The starting design is a 66-residue helical minibinder that rests its second and third helices against the target, UPF0235 protein ENN85_05620 from Methanomicrobiales. All structures and outcomes here come from computation, with none measured in the laboratory.

Target sequence: MFAQAIQEDETGAIISLDVSPGARKDRFPAGYNEWRKSISCQIRAPPVEGKANKAIQAAVASALGVPKADVAIISGATSSQKRVRIEMMTKDEVIARLSPAFAPGHAP

Starting design: SWEPLVEEVQREIRREFGLSDEESEALRAELERYAERAERRGVEVTYEALRAFAEREADNILEDRQ

Here is the predicted structure of the unmutated complex.
Amino acid sequence: MFAQAIQEDETGAIISLDVSPGARKDRFPAGYNEWRKSISCQIRAPPVEGKANKAIQAAVASALGVPKADVAIISGATSSQKRVRIEMMTKDEVIARLSPAFAPGHAP
Amino acid sequence: SWEPLVEEVQREIRREFGLSDEESEALRAELERYAERAERRGVEVTYEALRAFAEREADNILEDRQ
Repeated sequence: MFAQAIQEDETGAIISLDVSPGARKDRFPAGYNEWRKSISCQIRAPPVEGKANKAIQAAVASALGVPKADVAIISGATSSQKRVRIEMMTKDEVIARLSPAFAPGHAP
Repeated sequence: SWEPLVEEVQREIRREFGLSDEESEALRAELERYAERAERRGVEVTYEALRAFAEREADNILEDRQ
């Protein structure tokens, strides 16, 4: 269940991501990887750290309706497995905002 | 209050990232919005958190220059 990808600390919600760079289009959420307990994130940007991280920030911010600067990459700088913090948002708020994308019958 | 901290961070980031006057004012506005959100949620505005947010915003500003 995608909620297992979401934790929180004293300053915000933390989302575990499984990032696919070089995709045909940006898409987040792009599914849930049960084995890695991570929400899939597809970005067009190549796997060049600065470009990929900016695309991730933009895609996540758009899905949650928050400013890009609220999204911080906090781990996984050189890995497809990344963690992001969403400033001043709770786990429950993130779950609520992402739930429509995981609803039964939703097409990616 | 958070206003002196915002002013300090704005000054540091402008200098370190080489922001124009216009870009520094845009940064200031975003720092104030961040601090206002934190205040409404009862979250302490720390130098470390505000500085990290400001760096991300400055990176966005520079990327928009291309």

On the binder's helix 2, Y34, R37 and R41 gather around target M88, with the arginines forming salt bridges to target D70 and E93. On helix 3, F53 and R56 lie against target A69, and E63 reaches target K54. Each step mutates the working design, the best so far, and is compared with it.

Q: Binder R56, on helix 3, hydrogen-bonds to the backbone of target A69, packs against A69 and A72, and forms a salt bridge with E87. What does R56M do?

A: Predicted affinity is much lower, and the mutation is dropped. The model cannot place the binder reliably. Methionine is long but lacks arginine's charge and hydrogen-bond donors, so those polar links probably matter.

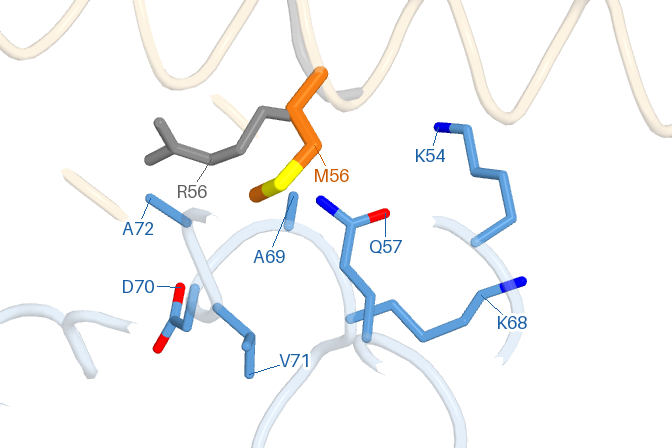
R56M overlaid on the earlier pose near target A69, D70, V71 and A72, with the old side chain gray, the new one orange and target residues blue. Only one of the repeated predictions is pictured each time, with dashes for its possible hydrogen bonds; the discussion ignores those that don't recur across predictions.

Q: On helix 3, A49 has no lasting target contact, and N60 only grazes target K54, Q57, K68 and A69. What follows from A49H with N60E?

A: Predicted affinity increases greatly, and this becomes the working design. H49 packs against target T11, and E60 forms a salt bridge with target K68. Elsewhere, binder R37 hydrogen-bonds to the target's E87 backbone, A38 meets target M88, and E57 meets target A69. Longer reach and charge pairing could both help, but their shares are unknown.

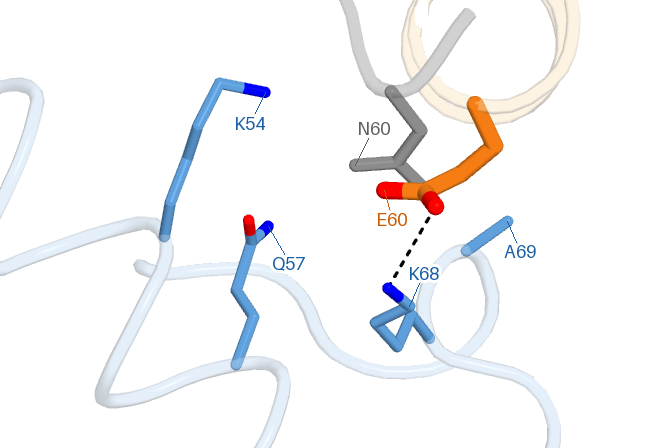
N60E beside target K54, Q57, K68 and A69.

Q: T46, in the binder loop between helices 2 and 3, makes no steady contact with the target. How does T46I fare?

A: The variant is less likely to bind, by the model, and T46 stays. I46 only brushes target E10 and T11. Binder V43 and H49 gain contacts with T11, but R37 loses its hydrogen bond to the target's E87 backbone. These shifts do not clearly explain the result.

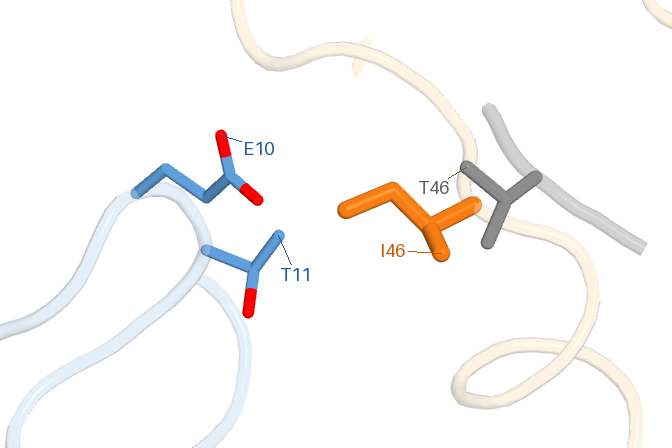
T46I beside target E10 and T11.

Q: Binder Y34 packs against target E87 and M88, and F53 against A69. E60 pairs with target K68, while E63 skims K54 and K68. What happens with Y34M, F53D, E60D and E63R together?

A: Predicted affinity decreases sharply, so all are discarded. No dependable pose emerges. Losing aromatic rings, shortening an acid and putting arginine near lysines are all plausible causes.

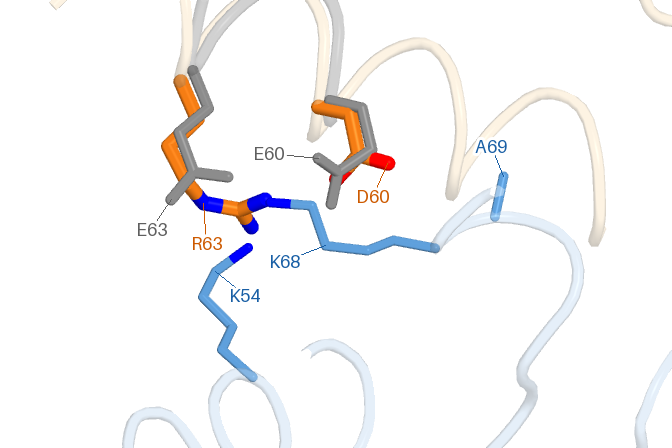
E60D and E63R overlaid on the earlier pose near target K54, K68 and A69.

Q: V43, in the binder loop, lightly touches target E10 and T11, and H49 rests on T11. What about V43Y with H49Q?

A: By the model, this pair is far less likely to bind, and neither is kept. The binder's placement becomes uncertain. Tyrosine may be too bulky here, or glutamine may be a poor substitute for the histidine ring.

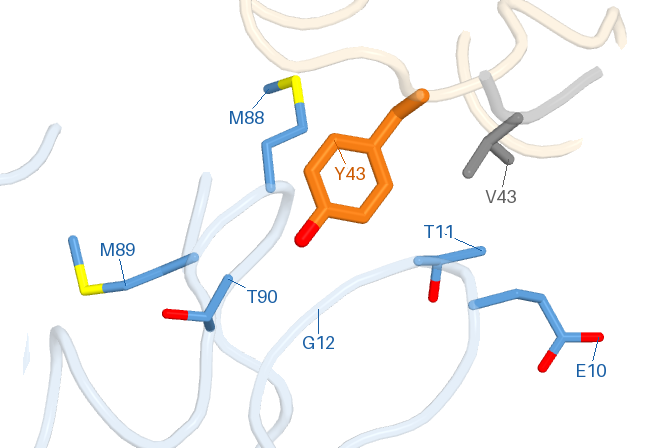
V43Y near target E10, T11 and M88.

Q: In the binder loop, V43 grazes target E10 and T11, while T46 has no regular partner. On helix 3, F53 and E57 pack against target A69. What comes of V43I, T46I, F53Y and E57V?

A: Predicted affinity is higher, and all four enter the working design. I43 packs against target T11 and M88, Y53 stays on A69, V57 only brushes it, and I46 makes no steady contact. H49 gains a hydrogen bond to target T11 and packing with R85. E60 trades its K68 salt bridge for a hydrogen bond to the A69 backbone, and R37 releases the E87 backbone.

The slightly larger I43 may fill space better, though no mutation can be credited alone. T46I, unfavorable by itself earlier, comes along in this combination.

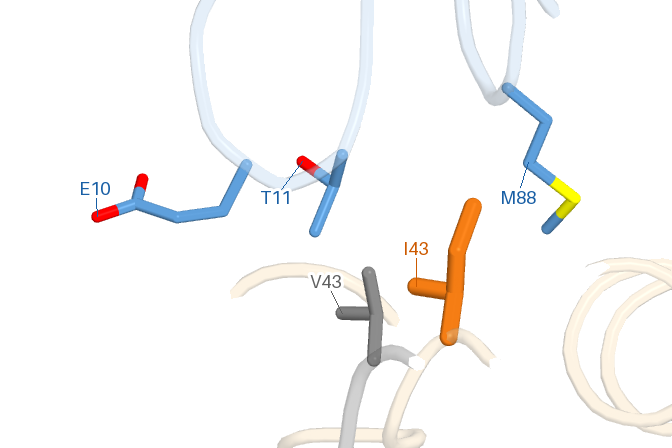
V43I beside target E10, T11 and M88.

Q: Neither A35 nor E36, on binder helix 2, has lasting contact with the target. What is the effect of A35G and E36R?

A: The design is more likely to bind, by the model, and both are carried forward. Neither new residue engages the target, although binder I46 now packs against target T11. Any effect is presumably indirect, and the contacts do not reveal its cause.

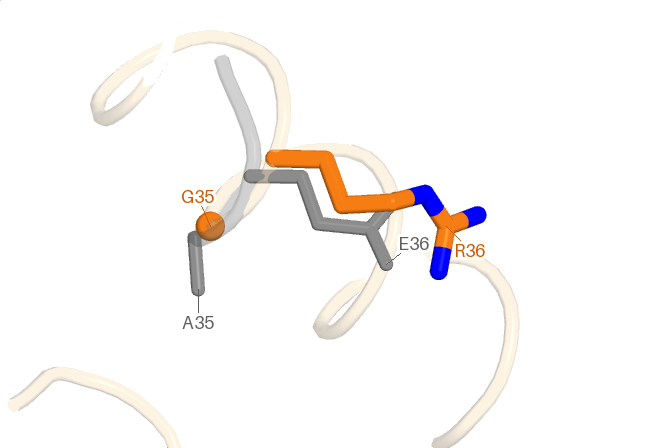
A35G and E36R, with no target residue close enough to draw.

Q: Binder E60 now only skims target K68 and A69. What does E60R change?

A: Predicted affinity decreases, so E60 remains. R60 finds no steady partner. Its positive charge is probably unwelcome near target K68, whereas glutamate may offer some attraction even without a persistent salt bridge.

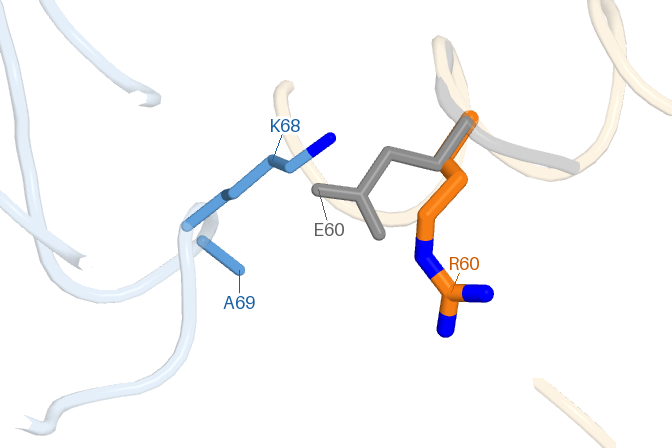
E60R near target K68 and A69.

Q: Binder R41 packs against target M88, hydrogen-bonds to its backbone and pairs with E93. E63 forms a salt bridge with target K54. How do R41K and E63Y compare?

A: This variant's predicted affinity is lower, and it is set aside. K41 keeps the hydrogen bond and salt bridge but loses the M88 packing. Y63 lies against K54 without pairing charges. Either the loss of arginine's broad, flat tip or the loss of the acid could be responsible.

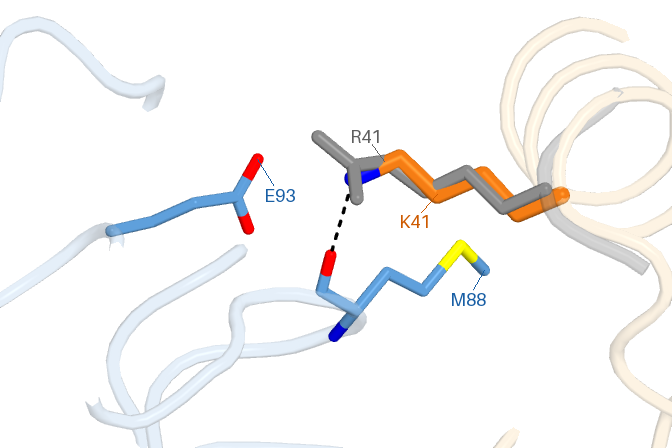
R41K beside target M88 and E93.

Q: Binder R37 and R41 flank target M88 and pair with D70 and E93, respectively. I46 rests on target T11, and E63 pairs with K54. What results from R37Q, R41N, I46L and E63K?

A: A large decrease in predicted affinity leaves the working design unchanged. The model settles on no convincing pose. Neutral amides cannot form the arginines' salt bridges, and K63 would face another lysine, so lost charge matching is a likely contributor.

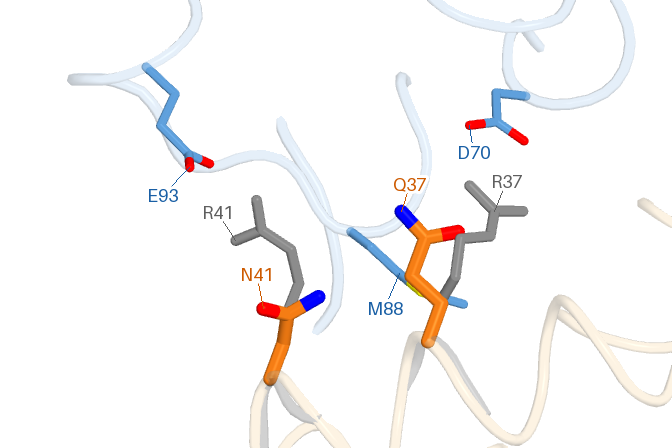
R41N and R37Q overlaid on the earlier pose near target D70, M88 and E93.

Q: Binder R37 pairs with target D70 and packs against M88, while I46 contacts T11. What happens with R37S and I46Q?

A: The binder is much less likely to bind, by the model, and both are rejected. S37 still touches M88 but loses the salt bridge, and Q46 slips off T11. Binder R33 and Y53 take up contacts with target D70, while Y34, I43 and H49 lose links to E87, M88 and T11, respectively. The replacement contacts apparently cannot offset this wider loosening.

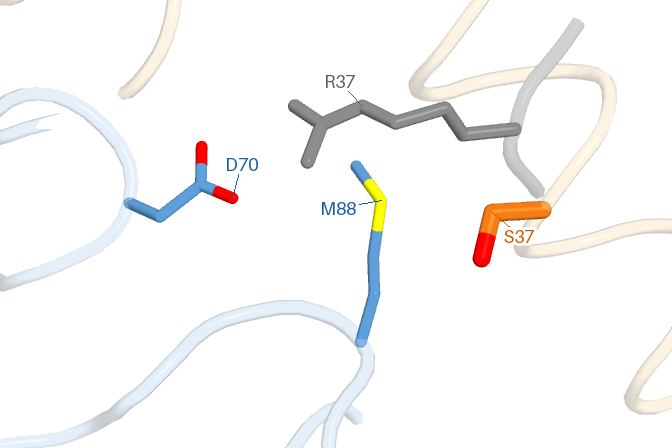
R37S near target D70 and M88.

Q: Y34, on binder helix 2, hydrogen-bonds to target E87 and packs against E87 and M88. What does Y34L do alone?

A: Predicted affinity is far lower, and tyrosine stays. L34 keeps the M88 packing but loses E87. Binder R37 gains a bond to the E87 backbone and Y53 engages target D70, but I46 leaves T11 and H49 loses hydrogen bonds to T11 and R85. Tyrosine's ring and hydroxyl seem to do a job that hydrophobic bulk alone cannot.

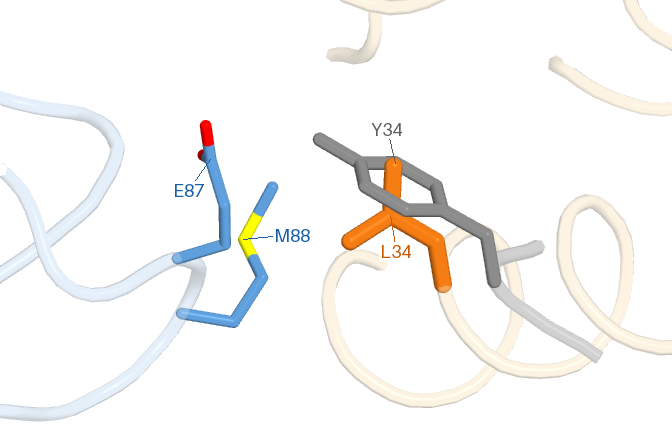
Y34L beside target E87 and M88.

Q: E44, in the binder loop, just brushes target T11. How does E44P fare?

A: Predicted affinity increases, and P44 joins the working design. It packs against target E10. Proline may steady the loop, and it also removes a negative charge near that target glutamate.

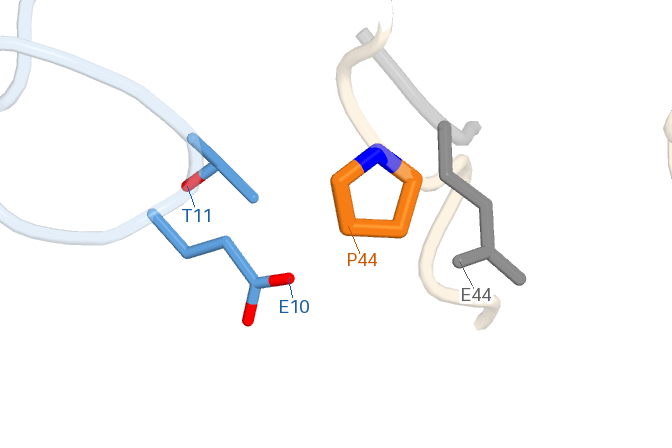
E44P beside target E10 and T11.

Q: A38, on binder helix 2, packs against target M88, and E60 lightly touches K68 and A69. What follows from A38I with E60Q?

A: By the model, the variant is far less likely to bind, so it is dropped. Its pose cannot be assigned with confidence. Isoleucine may crowd M88 where alanine fits, and glutamine gives up the negative charge near K68.

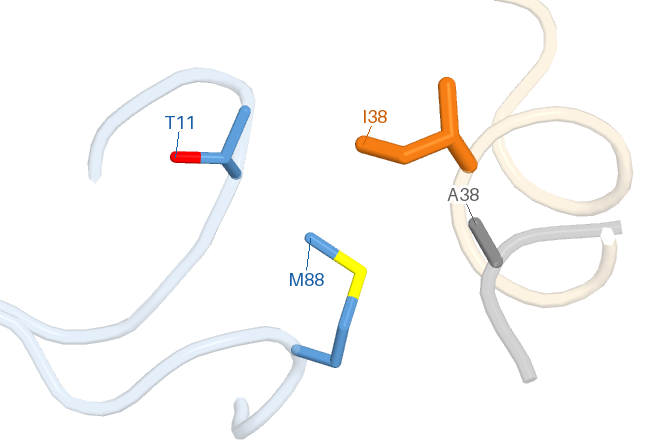
A38I near target T11 and M88.

Q: Binder E22, on helix 2, and D64, on helix 3, have no steady target partners. What do E22A and D64E do?

A: Predicted affinity is essentially unchanged, and the working design stands. Neither replacement engages the target, which probably explains the lack of effect.

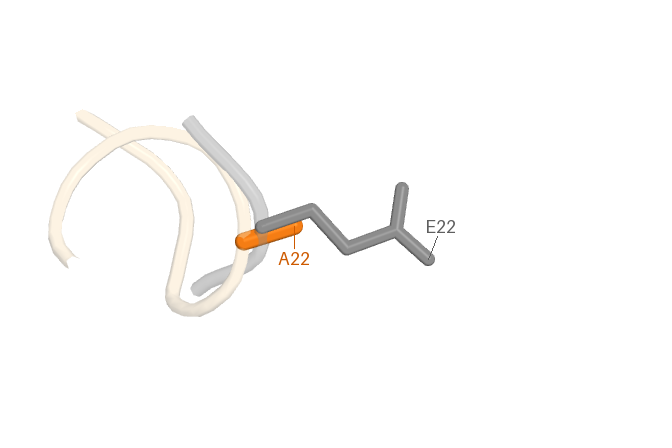
E22A, with no target residue close enough to draw.

Q: Binder Y53 rests on target A69. R56 bonds to the A69 backbone, packs against A69, V71 and A72, and pairs with E87. What comes of Y53I and R56W?

A: Predicted affinity decreases steeply, and neither is adopted. No reliable pose is found. Like methionine earlier, tryptophan cannot supply the salt bridge, though losing the ring at 53 may also contribute.

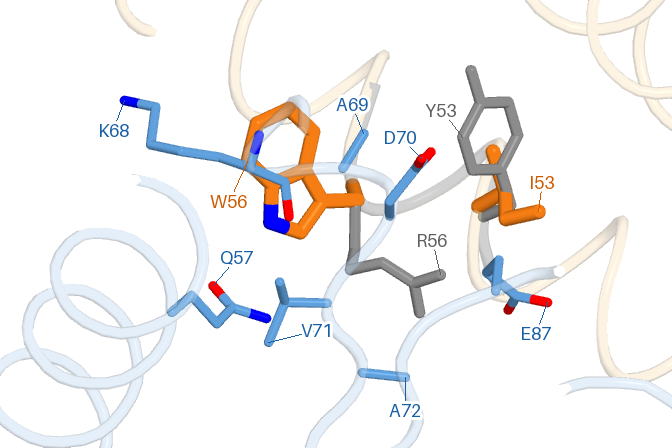
R56W and Y53I overlaid on the earlier pose near target A69, V71, A72 and E87.

The best design overall is the one reached with E44P. It carries A35G, E36R, V43I, E44P, T46I, A49H, F53Y, E57V and N60E, has a confidently modelled interface, and has a much higher predicted affinity than the start.

Final design: SWEPLVEEVQREIRREFGLSDEESEALRAELERYGRRAERRGIPVIYEHLRAYAERVADEILEDRQ

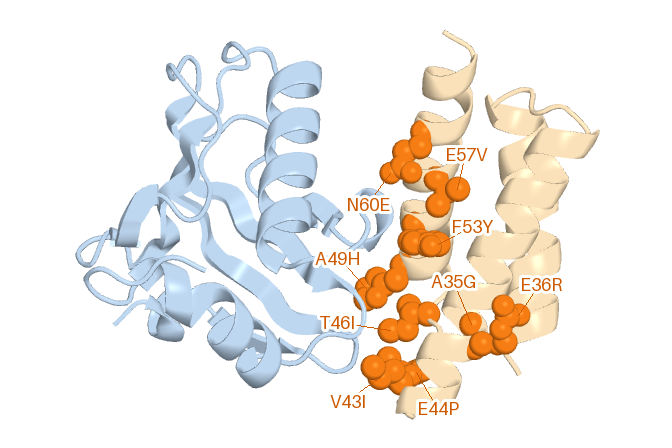
The final complex, with the target pale blue, the binder pale orange and side chains that differ from the start as orange spheres.

For this target, the predictions favor packing around its M88 and A69, surrounded by matched charges. Single mutations give the clearest support for binder R56, which links the target's A69 backbone to E87, for Y34 against target E87 and M88, for proline at 44 beside target E10, and for glutamate over arginine at 60 near target K68.

Combined mutations suggest, less directly, keeping binder arginines at 37 and 41 for target D70 and E93, an acid at 63 for K54, a small residue at 38 against M88, and an aromatic ring at 53 on A69. Around target T11, the favored design has isoleucine at 43 and histidine at 49, while the value of isoleucine at 46 remains uncertain.

The predictions argue against replacing R56 or Y34 with purely hydrophobic side chains, facing the target's lysines with positive charges and, more tentatively, neutralizing the helix 2 arginines at 37 and 41 or adding much bulk at 38 or 43.